Redesigning a nanobody against a GAF domain-containing protein

The target is a GAF domain-containing protein: MNTLLVKQLRALIQDESNLIANLSNVSALLNAHFNQINWVGFYLWDDQDQELVLAPFQGKVACNRIPMGRGVCGSALQQQQTLIVPDVHAFAGHIACDSASRSEIVVPIIIDGHPFGVLDIDAPVTDRFTPEDQALLEACIDELKNVI

The binder starts as this nanobody, numbered sequentially along its chain: QVQLQESGGGLVQAGGSLRLSCAASERSLSDYYMGWFRQGPGKEREFAAAIYRSDGSAYYADSVKGRFTISRDNDKNTVYLQMNSLKPDDTAVYYCAALDYRRYGRLSKPSSLDYWGQGTQVTVSS

Here is the predicted structure of the unmutated complex.
């Protein structure tokens, strides 16, 4: 596990209470850390409209809204499990917001048993994300949850 | 802005039951996440239960899980806390609280809730 990234993330967010600021800086930190990615950012759960809505990110223009259960992001939130998708073109129900994306990892953010959002990272090559990446990113999300 | 008023508190023997009500005015509860918190003598205010707007799912502190049930009736603009199997340690002032569904925060953390009632006393005798 890369504990340096988790420590850097904790130090970055621990004294800031503004969610948008923290999500913006975490997106930038993760974007700088991971090689061979083309998008990293958040979607936040809109309980009224029952969909994920685009939040701070690094990368090209993205989809604004993703329904529960749709795409990798909506599926990860619905299942309340991290999804590693080795090839997005083989993922049933994939929502293609950026045609350059070939693989994806989505970490759901669950607060008190309720959907809060997702962390989403895309890569322009297949098979980019590993179980080790999952463990690292889940640790990062645990730190983020501590300041929410 | 929404205004909250708790009622239904009182004195009850250990093992008994009470139902608290939180009536809302000025705004509809359908636009809010709702929670119940409590503050025992000499203690910090602590989370008891919350209910999410859209799916009605509830979350409980471990100390009350299985004994307390949060519910709401949007037609009556009221949230309830049914408290069963009461213990002396449940003695506290109980507050209901609300967070606008468009705000983001942890419902189990008091600082996340924007609107608070005045509280109702529950006393459980042994």
């Amino acid at each position: 596990m890369n504990t340096l990234l988790v420590k850097q993330l904790r130090a970055l967010i621990q004294d800031e209470s503004n969610l948008i600021a923290n999500l913006s800086n975490v997106s930038a930190l993760l974007n700088a850390h991971f090689n061979q990615i083309n998008w990293v950012g958040f979607y936040l759960w809109d309980d009224q409209d029952q969909e994920l809505v685009l939040a701070p990110f690094q990368g090209k223009v993205a989809c604004n809204r993703i329904p529960m259960g749709r795409g990798v992001c909506g599926s990860a939130l619905q299942q309340q499990q991290t999804l590693i998708v080795p090839d997005v073109h083989a993922f049933a129900g994939h929502i293609a917001c950026d045609s350059a994306s070939r693989s994806e990892i989505v970490v759901p953010i669950i607060i008190d048993g309720h959907p809060f959002g997702v962390l989403d990272i895309d890569a322009p090559v297949t098979d980019r994300f590993t179980p080790e990446d999952q463990a690292l990113l889940e640790a990062c999300i645990d730190e983020l949850k501590n300041v929410i | 802005q929404v205004q909250l008023q708790e009622s239904g508190g009182g004195l009850v023997q250990a093992g008994g039951s009470l139902r608290l009500s939180c009536a809302a005015s000025e705004r509809s509860l359908s636009d809010y996440y709702m929670g119940w918190f409590r503050q025992g003598p000499g203690k910090e205010r602590e989370f008891a239960a919350a209910i999410y707007r859209s799916d009605g799912s509830a979350y409980y502190a471990d100390s009350v899980k299985g004994r307390f049930t949060i519910s709401r009736d949007n037609d009556k603009n009221t949230v309830y806390l049914q408290m069963n199997s009461l213990k002396p340690d449940d003695t506290a002032v109980y507050y209901c609280a609300a967070l606008d569904y468009r705000r983001y925060g942890r419902l189990s953390k008091p600082s996340s809730l924007d609107y608070w009632g005045q509280g109702t006393q529950v006393t459980v005798s042994s």

All structures and binding changes described here are computed predictions, not laboratory measurements.

Round 1 tries R53V+D100G, which on this prediction would make binding much weaker. In the starting design, the binder's Arg53, in the CDR2 loop, rests against the target's Gln48, while Asp100 in CDR3 has no steady partner on the target. The variant cannot be placed reliably, so neither replacement can be singled out.

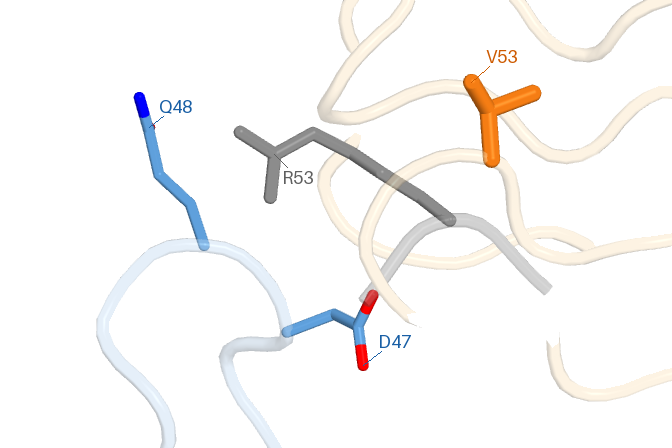
R53V, overlaid on the earlier pose near target Asp47 and Gln48, with the old side chain gray, the new one orange and target residues blue. In every panel, a dashed line is a polar contact in that particular model; the discussion ignores those that don't recur across predictions.

Round 2 makes A58T in CDR2, and binding probably persists about unchanged. Neither alanine nor the larger, polar threonine keeps contact with the target, which may explain the indifference. The starting sequence remains the working design.

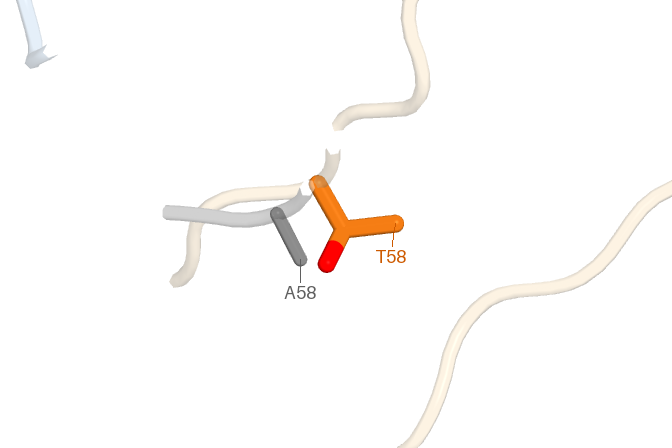
A58T, with no target residue close enough to draw.

In round 3, the R53V+L113Y variant is predicted to perform far worse than the working design. It exchanges the arginine beside target Gln48 and puts a bulky ring at a CDR3 position with no steady target contact. Its modelled complex is too uncertain to show why it suffers.

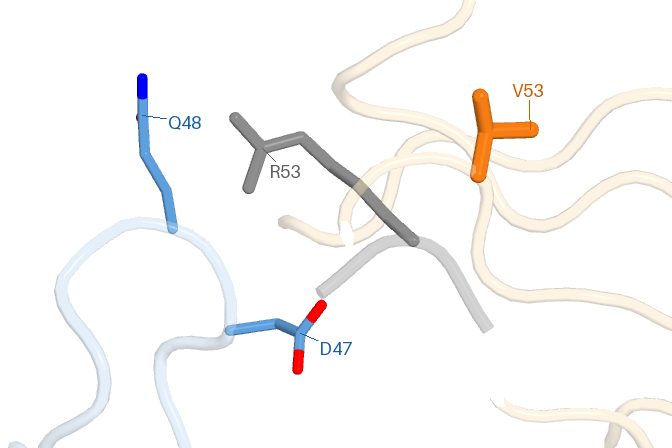
R53V, overlaid on the earlier pose beside target Asp47 and Gln48.

Round 4 tests R53P+L113Y, which one would expect to bind much more weakly. Again no dependable placement emerges. Proline restricts the backbone and could distort CDR2, but Tyr113, shared with the previous variant, is also a suspect.

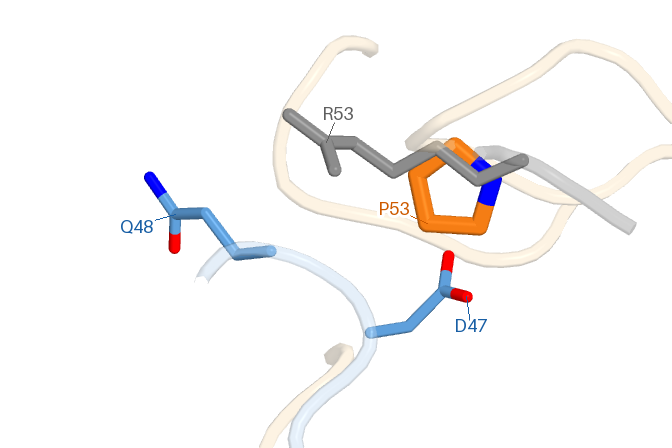
R53P near target Asp47 and Gln48.

With Y52H+R106V in round 5, predicted binding drops sharply. The binder's Tyr52, in CDR2, lies against target His114. Its Arg106, in CDR3, leans on target Ile111, forms a salt bridge with Asp112 and hydrogen-bonds to the backbone of Lys145. Valine has neither that reach nor that charge, a plausible cost, although the variant's position is uncertain and the two effects cannot be separated.

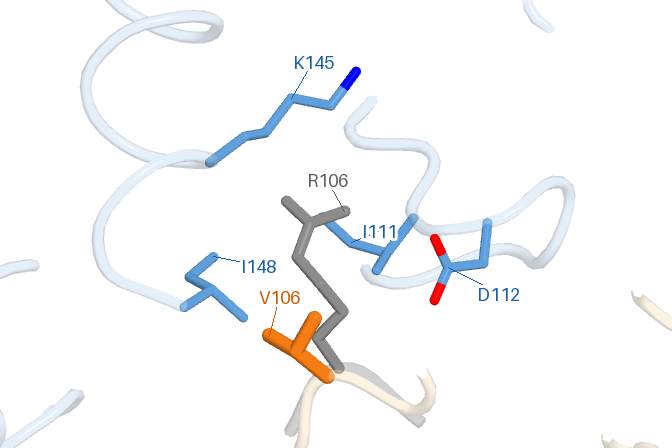
R106V, overlaid on the earlier pose among target Ile111, Asp112, Lys145 and Ile148.

If round 6's Y52L+Y59P goes ahead, the working design is expected to be the better binder by far. These CDR2 tyrosines meet the target's His114 and Asp112, respectively. Removing both rings while introducing a proline may undermine that surface, but there is no trustworthy complex to confirm it.

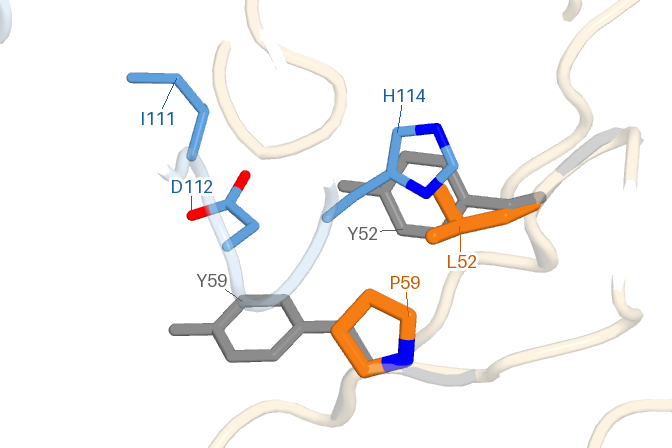
Y52L+Y59P, overlaid on the earlier pose by target Ile111, Asp112 and His114.

Round 7 brings Y101V+L107T, which by this calculation would make binding much weaker. In CDR3, Tyr101 sits against target Gln48, and Leu107 only grazes target Asp112. Both new side chains branch close to the backbone and might alter the loop's shape, though the variant's uncertain placement leaves the cause open.

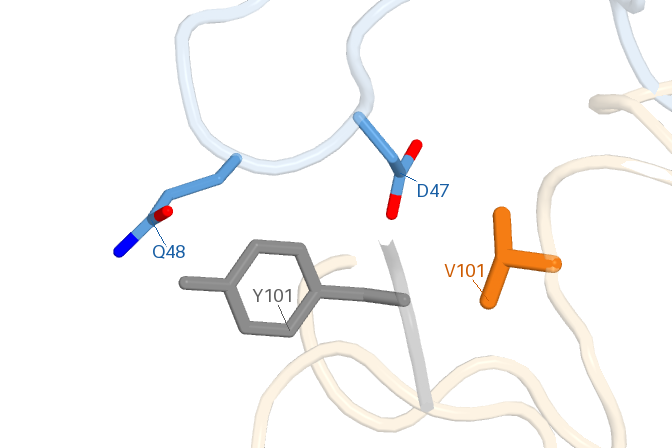
Y101V, overlaid on the earlier pose near target Asp47 and Gln48.

For round 8's S54T+R106G, binding probably deteriorates severely. The binder's Ser54, in CDR2, hydrogen-bonds to target Asp47 and Gln50, and threonine at least retains a hydroxyl. Glycine removes the whole side chain that pairs with target Asp112. That seems the harsher change, but the model settles on no clear arrangement.

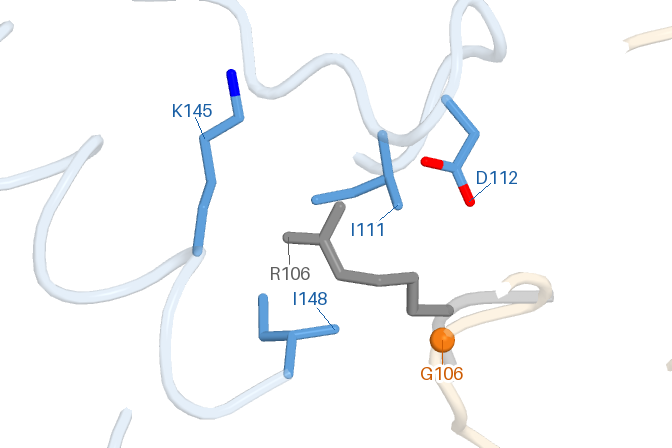
R106G, overlaid on the earlier pose among target Ile111, Asp112, Lys145 and Ile148.

In round 9, the G105K variant is predicted to perform far better than the working design. The CDR3 glycine only brushes target Phe116 and Ile148, and lysine merely skims Ile148, so direct contact does not explain the gain. Elsewhere, the binder's Tyr33 gains a hydrogen bond to target His114, and its Arg106 settles against target Asp112. Replacing a flexible glycine may steady the loop, and a positive charge may suit the target's acidic residues. G105K joins the working design.

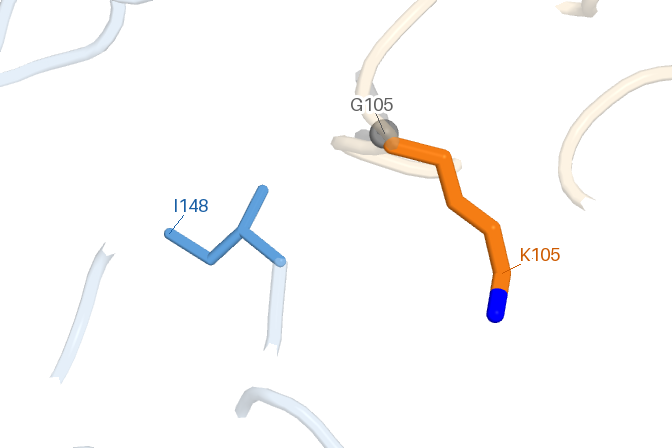
G105K beside target Ile148.

Round 10 adds R53V+D55G, and one would expect this variant to bind more tightly. In the current working design, Arg53 forms a salt bridge with target Asp47 and a hydrogen bond to its backbone. Valine gives up the charge but fits against Asp47 and Gln48, bonding to Asp47 through its own backbone. In CDR1, Ser30 and Asp31 gain hydrogen bonds to target Gln48, while the contacts gained in round 9 disappear.

Binder position 55 has no steady contact before or after, though removing its negative charge may ease repulsion from target Asp47. Val53 fares badly in rounds 1 and 3, so its companions, or the presence of Lys105, seem to matter. Both replacements are carried forward.

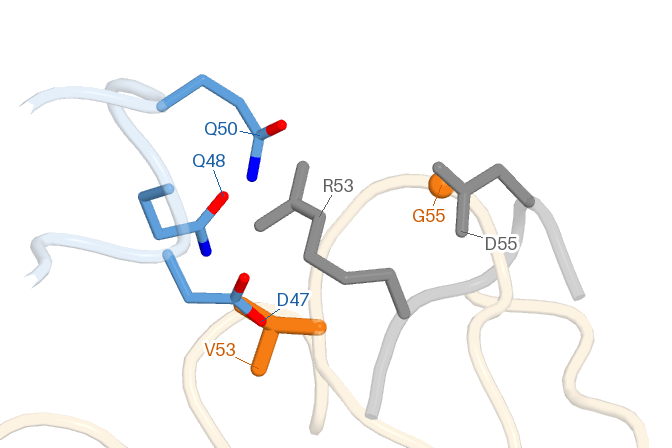
R53V+D55G near target Asp47, Gln48 and Gln50.

Given Y52I+S108I in round 11, computed binding falls steeply. Isoleucine can supply neither the flat ring that Tyr52 sets against target His114 nor the hydroxyl with which Ser108, in CDR3, bonds to target Asp112. Either loss could matter, and the variant has no convincing fit to inspect.

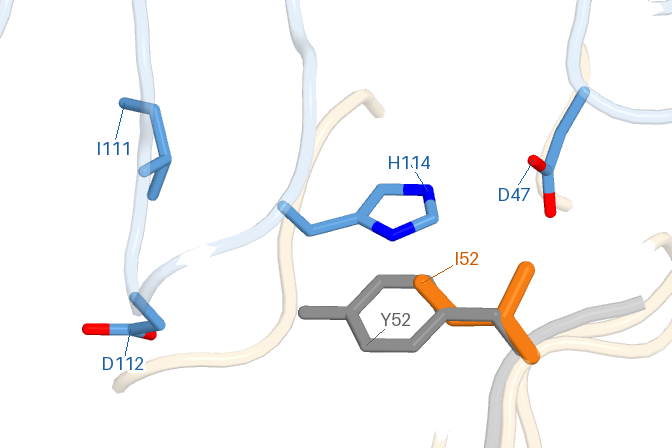
Y52I, overlaid on the earlier pose by target Asp47, Ile111, Asp112 and His114.

If R106G goes ahead alone, as in round 12, the working design is predicted to remain much the better binder. Glycine loses the salt bridge to target Asp112 and the bond to the Lys145 backbone, and hardly reaches Ile111 and Ile148. The backbones of binder Leu107 and Ser108 pick up hydrogen bonds to Asp112, while binder Tyr101 loses its hold on target Asp46. This isolated change suggests that the site needs arginine's combination of a long stem for hydrophobic neighbors and a charged tip for polar ones.

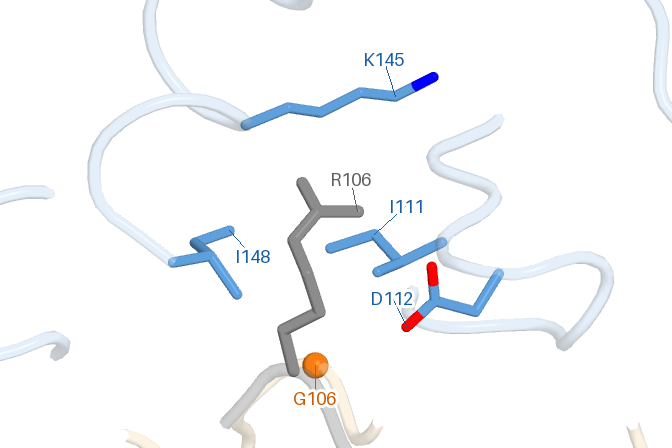
R106G among target Ile111, Asp112, Lys145 and Ile148.

Round 13 tries V53G, which on this prediction would make binding weaker. Valine's backbone bond to target Asp47 and its snug fit against Asp47 and Gln48 give way to glancing contacts, and the CDR1 bonds to Gln48 vanish. New hydrogen bonds from binder Tyr33 and Tyr52, to target His114 and Asp112 respectively, apparently do not compensate. A compact side chain here may help align both loops.

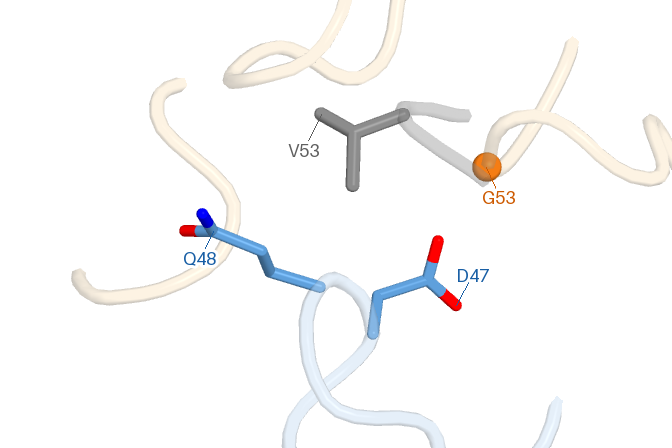
V53G beside target Asp47 and Gln48.

For Y101G in round 14, binding probably stays about the same. The binder's tyrosine hydrogen-bonds to target Asp46 and lies against Asp46 and Gln48, whereas glycine only grazes Gln48. The CDR1 bonds to Gln48 go as well. The contacts do not explain this tolerance, a reminder that a visible interaction need not be essential. The working design keeps Tyr101.

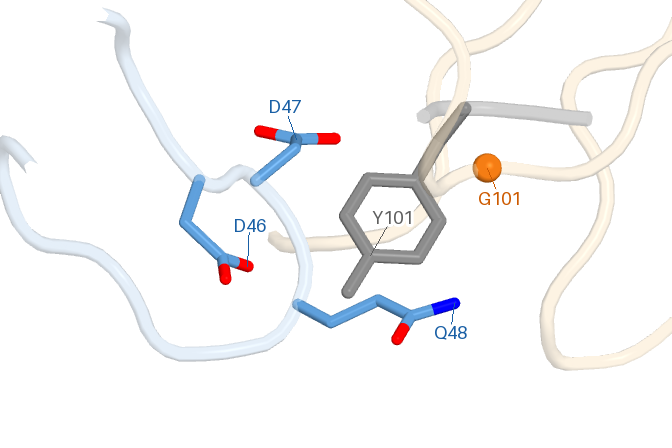
Y101G near target Asp46, Asp47 and Gln48.

In round 15, the Y52H variant performs far worse in the model than the working design. Histidine still meets target His114 and even adds a hydrogen bond to Asp47. However, the binder's Val53 and Ser54 lose their close fit against Asp47, and Ser54 also eases away from target Gln50. The smaller, more polar ring may gain its bond at its neighbors' expense.

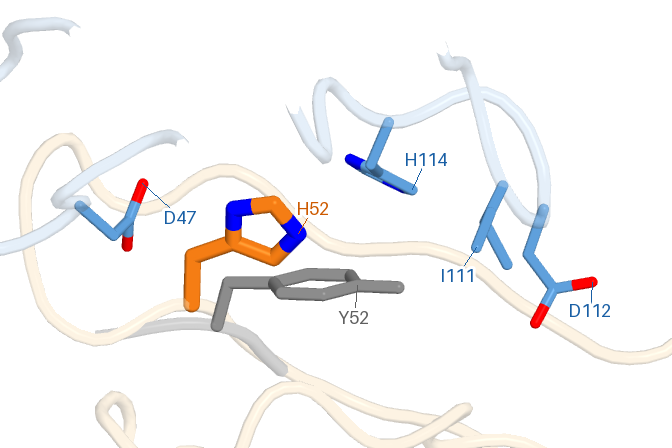
Y52H by target Asp47, Ile111, Asp112 and His114.

Round 16 tests Y52K+S54A, which one would expect to bind far more weakly. Lysine touches target His114 and Asp47, while alanine keeps serine's backbone bond to Asp47 and its contact with Gln50 but no longer presses against Asp47. The binder's Tyr101 also lets go of target Asp46. Every variant lacking Tyr52 has fared badly, which points to the missing ring, although S54A may contribute.

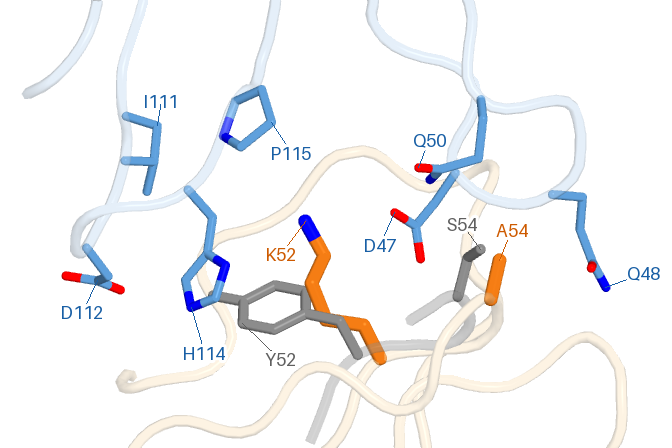
Y52K+S54A near target residues including Asp47, Gln50, Asp112 and His114.

With S30A+L107V in round 17, predicted binding rises. Binder position 30, in CDR1, bonds to target Gln48 through its backbone, so alanine preserves the interaction. In CDR3, the shorter valine gives up leucine's faint touch on target Asp112. No new contact accounts for the improvement, and neither replacement can take sole credit. Both are kept.

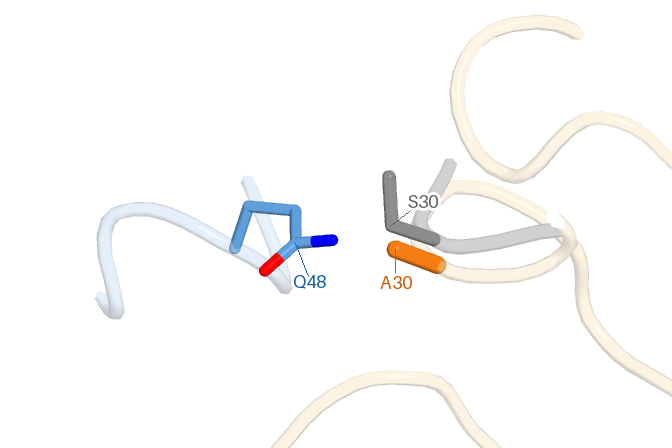
S30A beside target Gln48.

The best design overall carries S30A+R53V+D55G+G105K+L107V and is predicted, with a confidently modelled interface, to bind far better than the start: QVQLQESGGGLVQAGGSLRLSCAASERSLADYYMGWFRQGPGKEREFAAAIYVSGGSAYYADSVKGRFTISRDNDKNTVYLQMNSLKPDDTAVYYCAALDYRRYKRVSKPSSLDYWGQGTQVTVSS

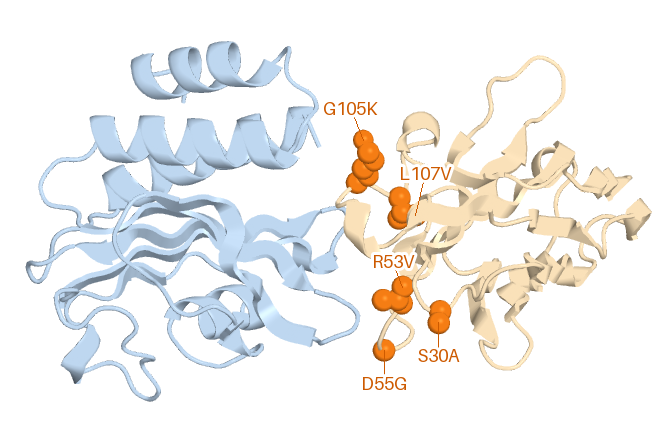
The whole final complex, with the target pale blue, the binder pale orange and side chains that differ from the start as orange spheres.

For this target, the predictions most clearly favor a binder with tyrosine at 52, against target His114, and arginine at 106, spanning target Ile111, Asp112 and the Lys145 backbone. The binder's Tyr104 covers a hydrophobic patch of target Leu19, Leu44, Trp45 and Phe116, while its Ser108 and Lys109 hydrogen-bond to target Asp112 and the Ile148 backbone. An aromatic ring and polar side chains look suitable there, although none of these positions is tested alone.

Around target Asp47 and Gln48, the predictions favor a compact Val53 together with Gly55 in the binder. They also prefer lysine to glycine at 105 and reward Ala30 paired with Val107, while the ring at 101 appears dispensable. They argue against glycine at 53 or 106, and against trading away Tyr52, even for a new hydrogen bond.